Scientist: The target is the molybdopterin synthase sulfur carrier subunit from Pirellulaceae: MKFNVLLFAGLRDAAGSDSIDVELTQPIVAGDLIQAIAVALPQAESLVRHSRLAIDGTYINSDGNVETSSAEFALIPPVSGG

The starting antibody Fv is: VH: QVQLQESGPGLVKPSETLSLTCTVSGFSITSYSLHWVRQAPGKGLEWLGVIFRSGRTNYNTPFTSRLTISVDTSKNQFSLKLSSVTAADTAVYYCARSDEFAMDHWGQGTLVTVSS VL: EIVLTQSPDFQSVTPKEKVTITCRASQSIHEELHWYQQKPDQSPKLLIKHASSLESGIPSRFSGSGSGTDFTLTINSLEAEDAATYYCQQAESLPWTFGQGTKLEIK

A model of the two together, with the target as the first chain:
């Protein structure tokens, strides 16, 4: 199952792209997507692991089931708190 | 420079369809999520819905049966259709784009009045 | 649906004073709260995203704080052009919702 995951801010900068492709086999939870992106983007591993996944505009927990790749996947990094 | 501009009729009769277009420049509409927000005179902001980069839509609960948001990528435009309008739909309508789920650029707004 | 309640609804303020506006969410939204300024007859303008990140071009007298359910917008030395209505908005989940607004006027 192939996923295109949108990247923002420091994740986009580290990847040199607005998105990243990862492939996983069911059963999949959100944490598996984050882990696959961390492996695919080792230069930003820590930032990836502190990021939150959103599906179609709603954030999900890392234990949330991912049943389809037919949605908008976004990985949102933490912003500097100021 | 990023710009969004609403256009369409300022007066719509009750029970008819309100139709608005947002023309954008300085960015591609396929690169951002696109929103409609409205504000009744003297009232607060009400989020109507979104069209994602993928073409998928999500509408605020009161509008799920009446609202359609669509894109025309060849014109760099997206649109709103709101069917079966009443006086309660009188408002200023804004188009906006979002990045990181924050609406960072807004159109100037257009007043739509629903009146006989 | 996540309800946002702002406080106060209205405040009359004096230039150079510190102003604090609060926003309370009906459930945790983590840091997914944005602040907008709307001046009379203008469209909203993004001030602060993700609770505390100042948007580019916004004066540093504006700041935001909070997480979970309780959030604060602060204007550290009010200027006359800051007279506006301020809205909080949550982006934790759809449908996105706004607070009812806080109107600031100059005394």
């Amino acid at each position: 199952m192939k996923f295109n995951v949108l990247l923002f801010a420091g994740l986009r900068d580290a990847a040199g792209s607005d998105s990243i492709d990862v492939e996983l086999t069911q059963p999949i939870v959100a944490g598996d997507l984050i882990q696959a992106i961390a492996v695919a983007l080792p230069q930003a591993e820590s930032l990836v692991r502190h990021s939150r996944l959103a599906i179609d505009g709603t954030y999900i927990n890392s234990d949330g089931n991912v049943e389809t790749s037919s949605a908008e996947f976004a990985l949102i990094p933490p912003v500097s708190g100021g | 420079q990023v710009q969004l501009q609403e256009s369409g009729p300022g007066l719509v009769k009750p029970s008819e369809t309100l139709s608005l277009t947002c023309t954008v420049s300085g960015f591609s509409i396929t690169s951002y999520s696109l929103h409609w927000v409205r504000q009744a005179p003297g009232k607060g902001l009400e989020w109507l819905g979104v069209i994602f980069r993928s073409g998928r839509t999500n509408y605020n609960t009161p509008f799920t049966s009446r609202l359609t948001i669509s894109v025309d990528t060849s014109k760099n435009q997206f649109s709103l259709k709101l069917s079966s309008v009443t006086a309660a739909d009188t408002a200023v309508y804004y188009c906006a784009r979002s990045d990181e789920f924050a609406m960072d650029h807004w159109g100037q707004g257009t007043l739509v009045t629903v009146s006989s | 649906e996540i309800v946002l309640t702002q406080s106060p609804d209205f405040q009359s303020v004096t230039p150079k004073e510190k102003v604090t506006i609060t926003c309370r969410a009906s459930q945790s939204i983590h840091e997914e709260l944005h602040w907008y300024q709307q001046k009379p007859d203008q469209s909203p303008k993004l001030l602060i995203k993700h609770a505390s990140s100042l948007e580019s071009g916004i004066p540093s007298r504006f700041s935001g704080s909070g997480s979970g359910t309780d959030f604060t917008l602060t204007i550290n030395s009010l200027e006359a052009e800051d007279a506006a209505t301020y809205y909080c908005q949550q982006a934790e989940s759809l449908p996105w919702t706004f607070g009812q607004g806080t109107k600031l006027e100059i005394k």

Colleague: All structures here are predicted, and the binding outcomes are computed from them rather than measured.

Scientist: Numbering each chain sequentially, light Ser53 grazes target Val79 and Ser80. Is the light S53A variant predicted to bind more strongly?

Colleague: Yes, it appears to, and the mutation is kept. Alanine rests against target Val79, probably suiting that nonpolar neighbour better than a hydroxyl does.

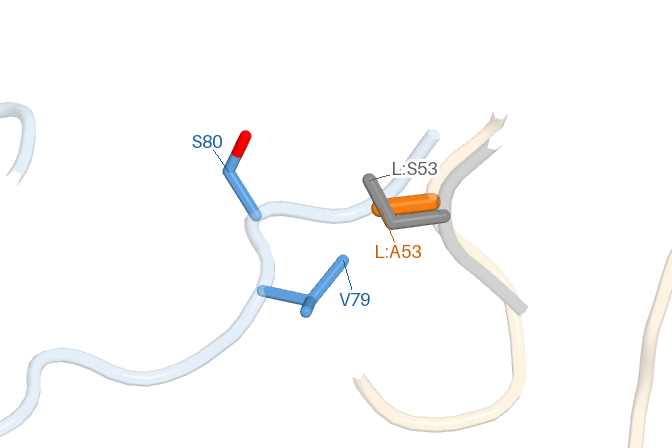
Light S53A beside target Val79 and Ser80, with the old side chain gray, the new one orange and target residues blue. Only one of the repeated predictions is pictured each time, with dashes for its possible hydrogen bonds; the text counts only contacts that most of the models share.

Scientist: Heavy Phe52 lies against target Asp56, Gly57 and Glu72. Light Glu32 and Glu92 hydrogen-bond to target Tyr59, and the latter also pairs with target Arg52. Is heavy F52Y with light E32M/E92L a gain or a loss?

Colleague: Seemingly a large loss in predicted binding. No reliable pose emerges. Removing two acids near target Arg52 may hurt, but this variant cannot separate the mutations.

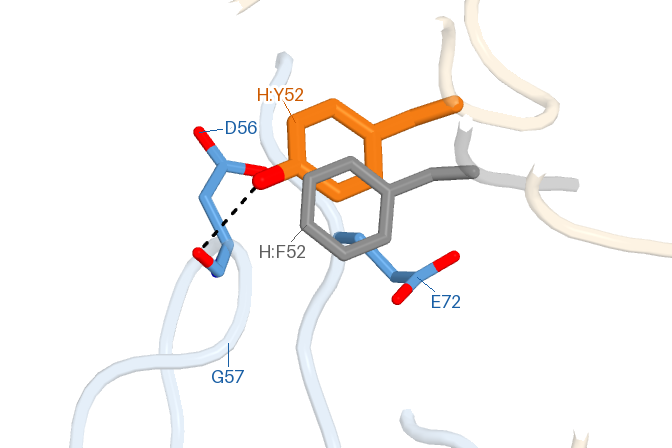
Heavy F52Y with target Asp56, Gly57 and Glu72.

Scientist: Light His50 touches target Val79. Does light H50I strengthen, weaken or preserve binding?

Colleague: Weakens it greatly, by this prediction, leaving the binder's placement uncertain. Hydrophobicity alone seems insufficient; branched isoleucine may fit poorly where a flat ring sits.

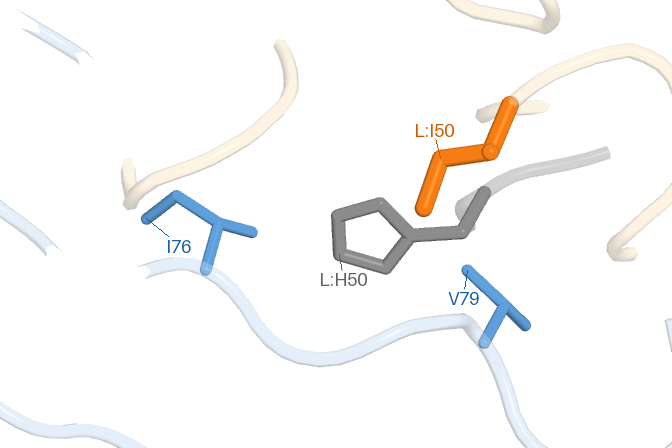
Light H50I with target Ile76 and Val79.

Scientist: In the best design so far, heavy Asp99 in CDR-H3 forms a salt bridge with target Arg12. Is binding better with heavy D99G?

Colleague: No, it is predicted to be far worse. Glycine makes no lasting target contact. Losing the charge pair probably matters, and the loop may also loosen.

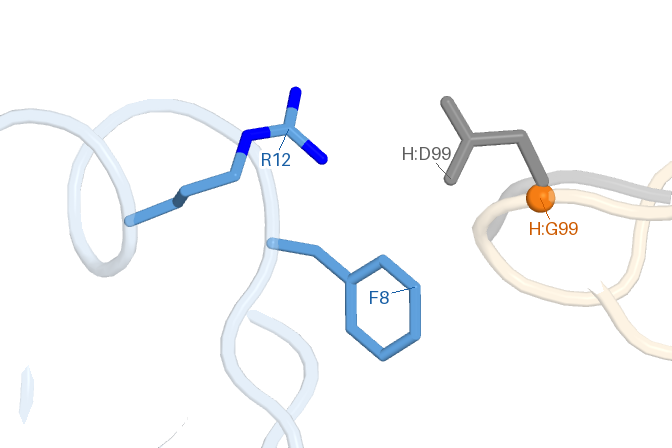
Heavy D99G with target Phe8 and Arg12.

Scientist: Light Glu32 both leans on and hydrogen-bonds to target Tyr59. Is complex formation favoured or disfavoured by light E32R?

Colleague: Strongly disfavoured in the prediction, with no dependable arrangement. Reversing the charge may bring repulsion from nearby target Arg52.

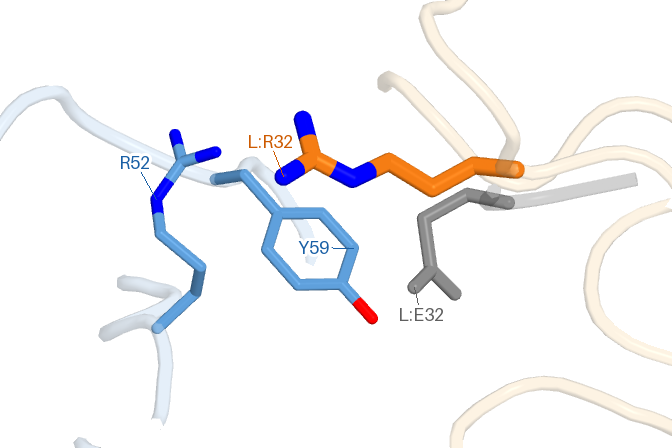
Light E32R with target Arg52 and Tyr59.

Scientist: Light Glu92 salt-bridges to target Arg52 and touches target Tyr59, sharing a backbone hydrogen bond with it. How does predicted affinity change with light E92L alone?

Colleague: Predicted affinity falls sharply, and no convincing pose remains. Leucine could keep a backbone bond but cannot pair with arginine, so the salt bridge is the likelier loss.

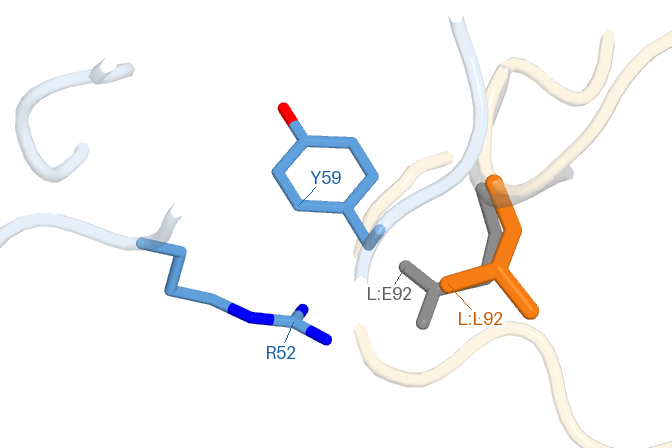
Light E92L with target Arg52 and Tyr59.

Scientist: Heavy Arg53 contacts target Leu6, and its backbone hydrogen-bonds to target Glu72. Is the heavy R53N variant predicted to bind more strongly?

Colleague: No, it appears to bind more weakly. Asparagine touches both residues, and the heavy Ser54 backbone gains a bond to target Glu72. Arginine's positive charge may suit this acidic spot better.

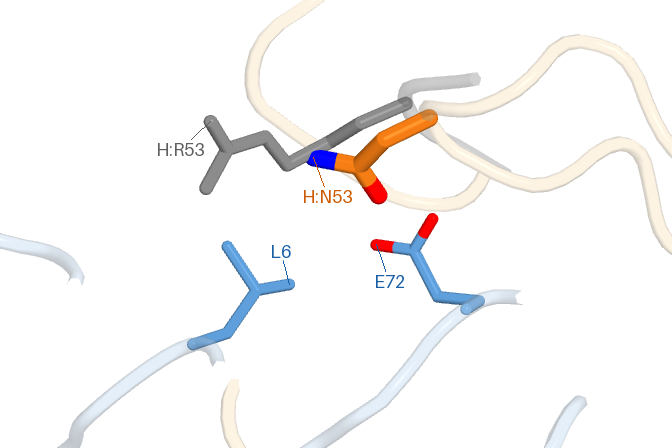
Heavy R53N with target Leu6 and Glu72.

Scientist: Returning to light Glu32 and its hydrogen bond with target Tyr59, is light E32M alone a gain or a loss?

Colleague: A predicted loss, though milder than with arginine. Methionine still meets the tyrosine, and heavy Phe101 reaches target Ile76, but packing apparently cannot replace the hydrogen bond and negative charge.

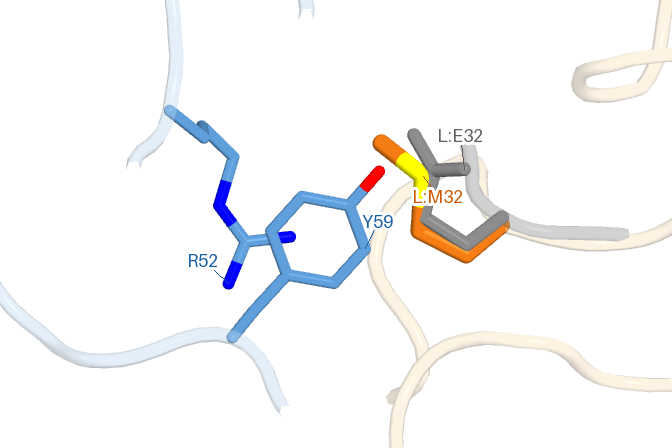
Light E32M with target Arg52 and Tyr59.

Scientist: Heavy Phe52 covers target Asp56, Gly57 and Glu72. Heavy Arg56 pairs with target Asp56 and contacts target Ser70 and Ala71, while light Leu94 meets target Gly57 and Thr58. What is your estimate for heavy F52K/R56Y with light L94H?

Colleague: It weakens predicted binding severely. With no trustworthy pose, the new contacts are unknown. Losing aromatic packing, a salt bridge or the leucine's fit could each contribute.

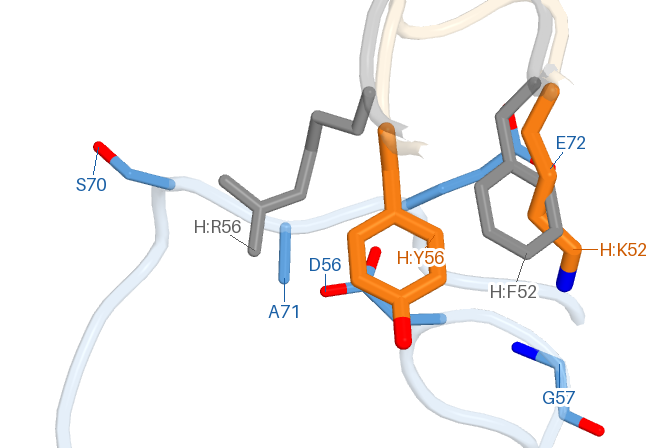
Heavy F52K/R56Y laid onto the earlier design's pose, with target Asp56, Gly57, Ser70, Ala71 and Glu72.

Scientist: Heavy Phe52 and light Leu94 both touch target Gly57, and heavy Glu100 rests on target Phe8. Is binding better with heavy F52Y/E100D and light L94N?

Colleague: No, modelled binding is much worse. The new tyrosine and asparagine hydrogen-bond to the target Asp56 backbone, but the shorter aspartate only skims target Phe8. Light His30 loses its bond to target Arg52, and heavy Arg53 approaches the like-charged target Arg12. Together these costs may outweigh the added bonds.

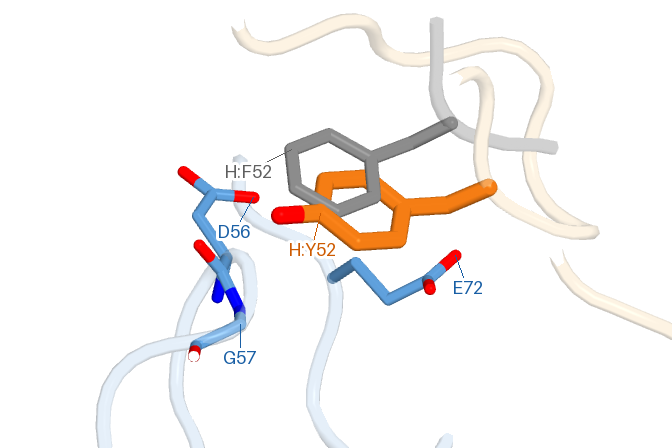
Heavy F52Y beside target Asp56, Gly57 and Glu72.

Scientist: Heavy Asn58 in CDR-H2 has no consistent target contact. Is complex formation favoured or disfavoured by heavy N58K?

Colleague: Favoured, as computed, so it joins light S53A in the best design so far. Lysine reaches target Asp56, where its length and positive charge probably both help.

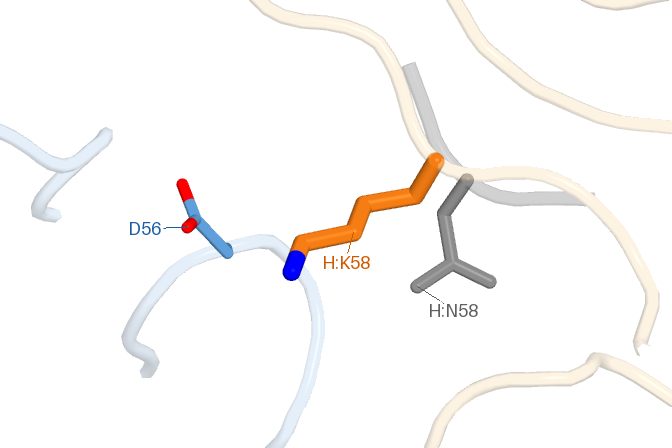
Heavy N58K with target Asp56.

Scientist: Heavy D99P replaces the aspartate paired with target Arg12. Describe the change in predicted affinity.

Colleague: Predicted affinity falls. Proline merely brushes target Phe8. Flexible glycine and rigid proline both do worse here, which points toward the missing salt bridge.

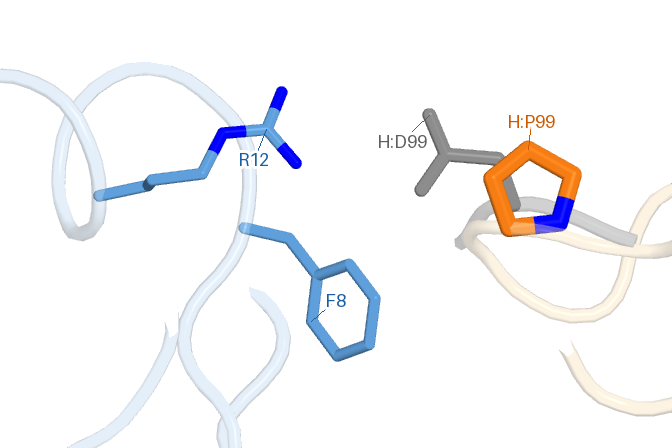
Heavy D99P with target Phe8 and Arg12.

Scientist: Heavy Phe52 contacts target Asp56, Gly57 and Glu72, heavy Ser54 grazes that glutamate, and heavy Phe101 spans target Ala54, Gly57 and Tyr59. Is heavy F52H/S54K/F101T predicted to bind more strongly?

Colleague: No, it appears weaker. Histidine hydrogen-bonds to target Asp56 and Glu72, the new lysine bonds to target Asn4, and heavy Lys58 gains a salt bridge with target Asp56. Threonine, however, retains only target Tyr59. Reduced aromatic packing is a plausible cause, though it isn't isolated.

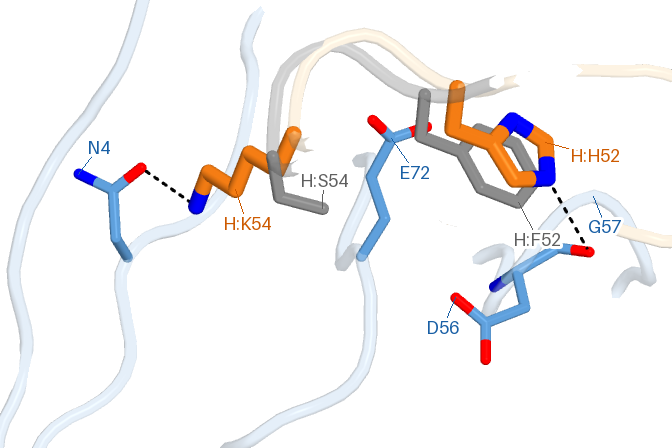
Heavy F52H/S54K with target Asn4, Asp56, Gly57 and Glu72.

Scientist: Heavy Ser98 and Met103 lack stable target contacts, and light Ala91 just brushes target Gly57 and Tyr59. Is heavy S98D/M103F with light A91G a gain or a loss?

Colleague: Seemingly a gain in predicted binding, and all three are kept. Their own contacts are unchanged and don't explain it. Elsewhere, heavy Ser33 gains a hydrogen bond to target Glu72, heavy Arg56 settles against target Ser70, and heavy Phe101 reaches target Ile76, while light Ser93 leaves target Thr58. The mutations may jointly reshape the loops.

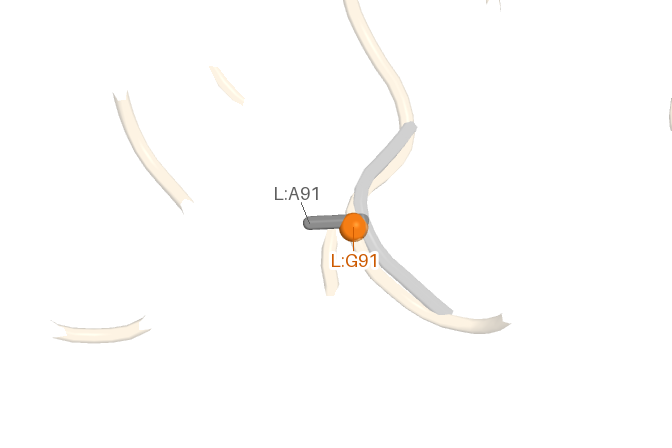
Light A91G, with no target residue close enough to draw.

Scientist: Heavy Arg53 now salt-bridges to target Glu72 while touching target Leu6. Heavy Glu100 meets target Phe8, and light His50 meets target Val79. Does heavy R53V/E100G with light H50L strengthen, weaken or preserve binding?

Colleague: Weakens it greatly, by this prediction, and no credible complex forms. Shortening both heavy side chains probably sacrifices packing and the salt bridge, while leucine may share isoleucine's difficulty at light position 50.

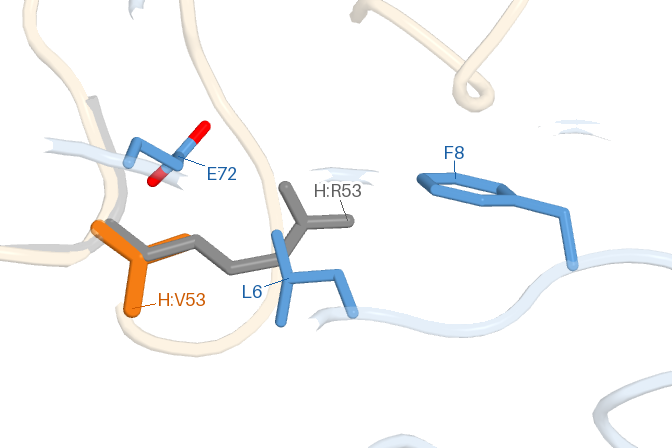
Heavy R53V laid onto the earlier design's pose, with target Leu6, Phe8 and Glu72.

Scientist: Heavy Lys58 lies against target Asp56. Is binding better with heavy K58Y?

Colleague: No, it is expected to be far worse. Tyrosine holds no steady contact, and heavy Arg56 loses its packing against target Ser70. Lysine outperforms both neutral residues here, suggesting that charge matters.

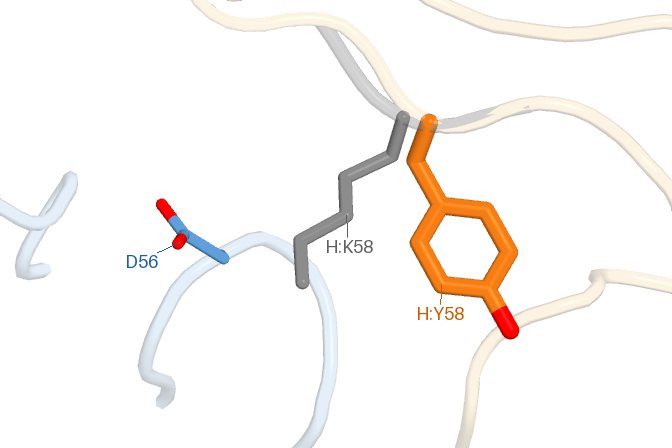
Heavy K58Y with target Asp56.

Scientist: Which design is best overall?

Colleague: The one carrying heavy N58K/S98D/M103F and light S53A/A91G. It is predicted to bind far better than the start, with a confidently modelled interface: VH: QVQLQESGPGLVKPSETLSLTCTVSGFSITSYSLHWVRQAPGKGLEWLGVIFRSGRTKYNTPFTSRLTISVDTSKNQFSLKLSSVTAADTAVYYCARDDEFAFDHWGQGTLVTVSS VL: EIVLTQSPDFQSVTPKEKVTITCRASQSIHEELHWYQQKPDQSPKLLIKHASALESGIPSRFSGSGSGTDFTLTINSLEAEDAATYYCQQGESLPWTFGQGTKLEIK

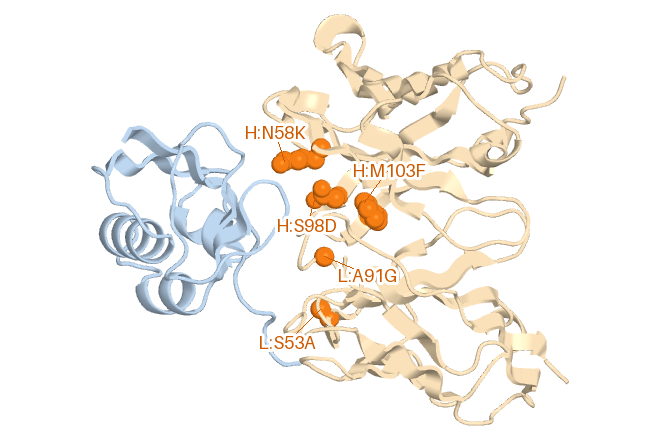
The final complex, with the target pale blue, the binder pale orange and side chains that differ from the start as orange spheres.

Scientist: What does this target want from a binder?

Colleague: The predictions favour matched charges around aromatic packing. Target Asp56 and Glu72 suit long, positive side chains at heavy 53, 56 and 58. Target Arg52 and Tyr59 suit glutamates at light 32 and 92. Aspartate is preferred at heavy 99, although its bridge to target Arg12 is not evident in the final model.

They also favour keeping heavy Phe52, heavy Phe101 and light Leu94 around the target's Asp56 to Tyr59 loop, and heavy Glu100 on target Phe8, though the evidence for these and heavy Arg56 comes from combined mutations. Target Val79 suits light His50 with a small, nonpolar Ala53 alongside. Heavy Asp98, heavy Phe103 and light Gly91 appear to help indirectly as a set.

The predictions argue against removing or reversing the matched charges, putting a branched aliphatic residue at light 50, and trading established packing for extra hydrogen bonds.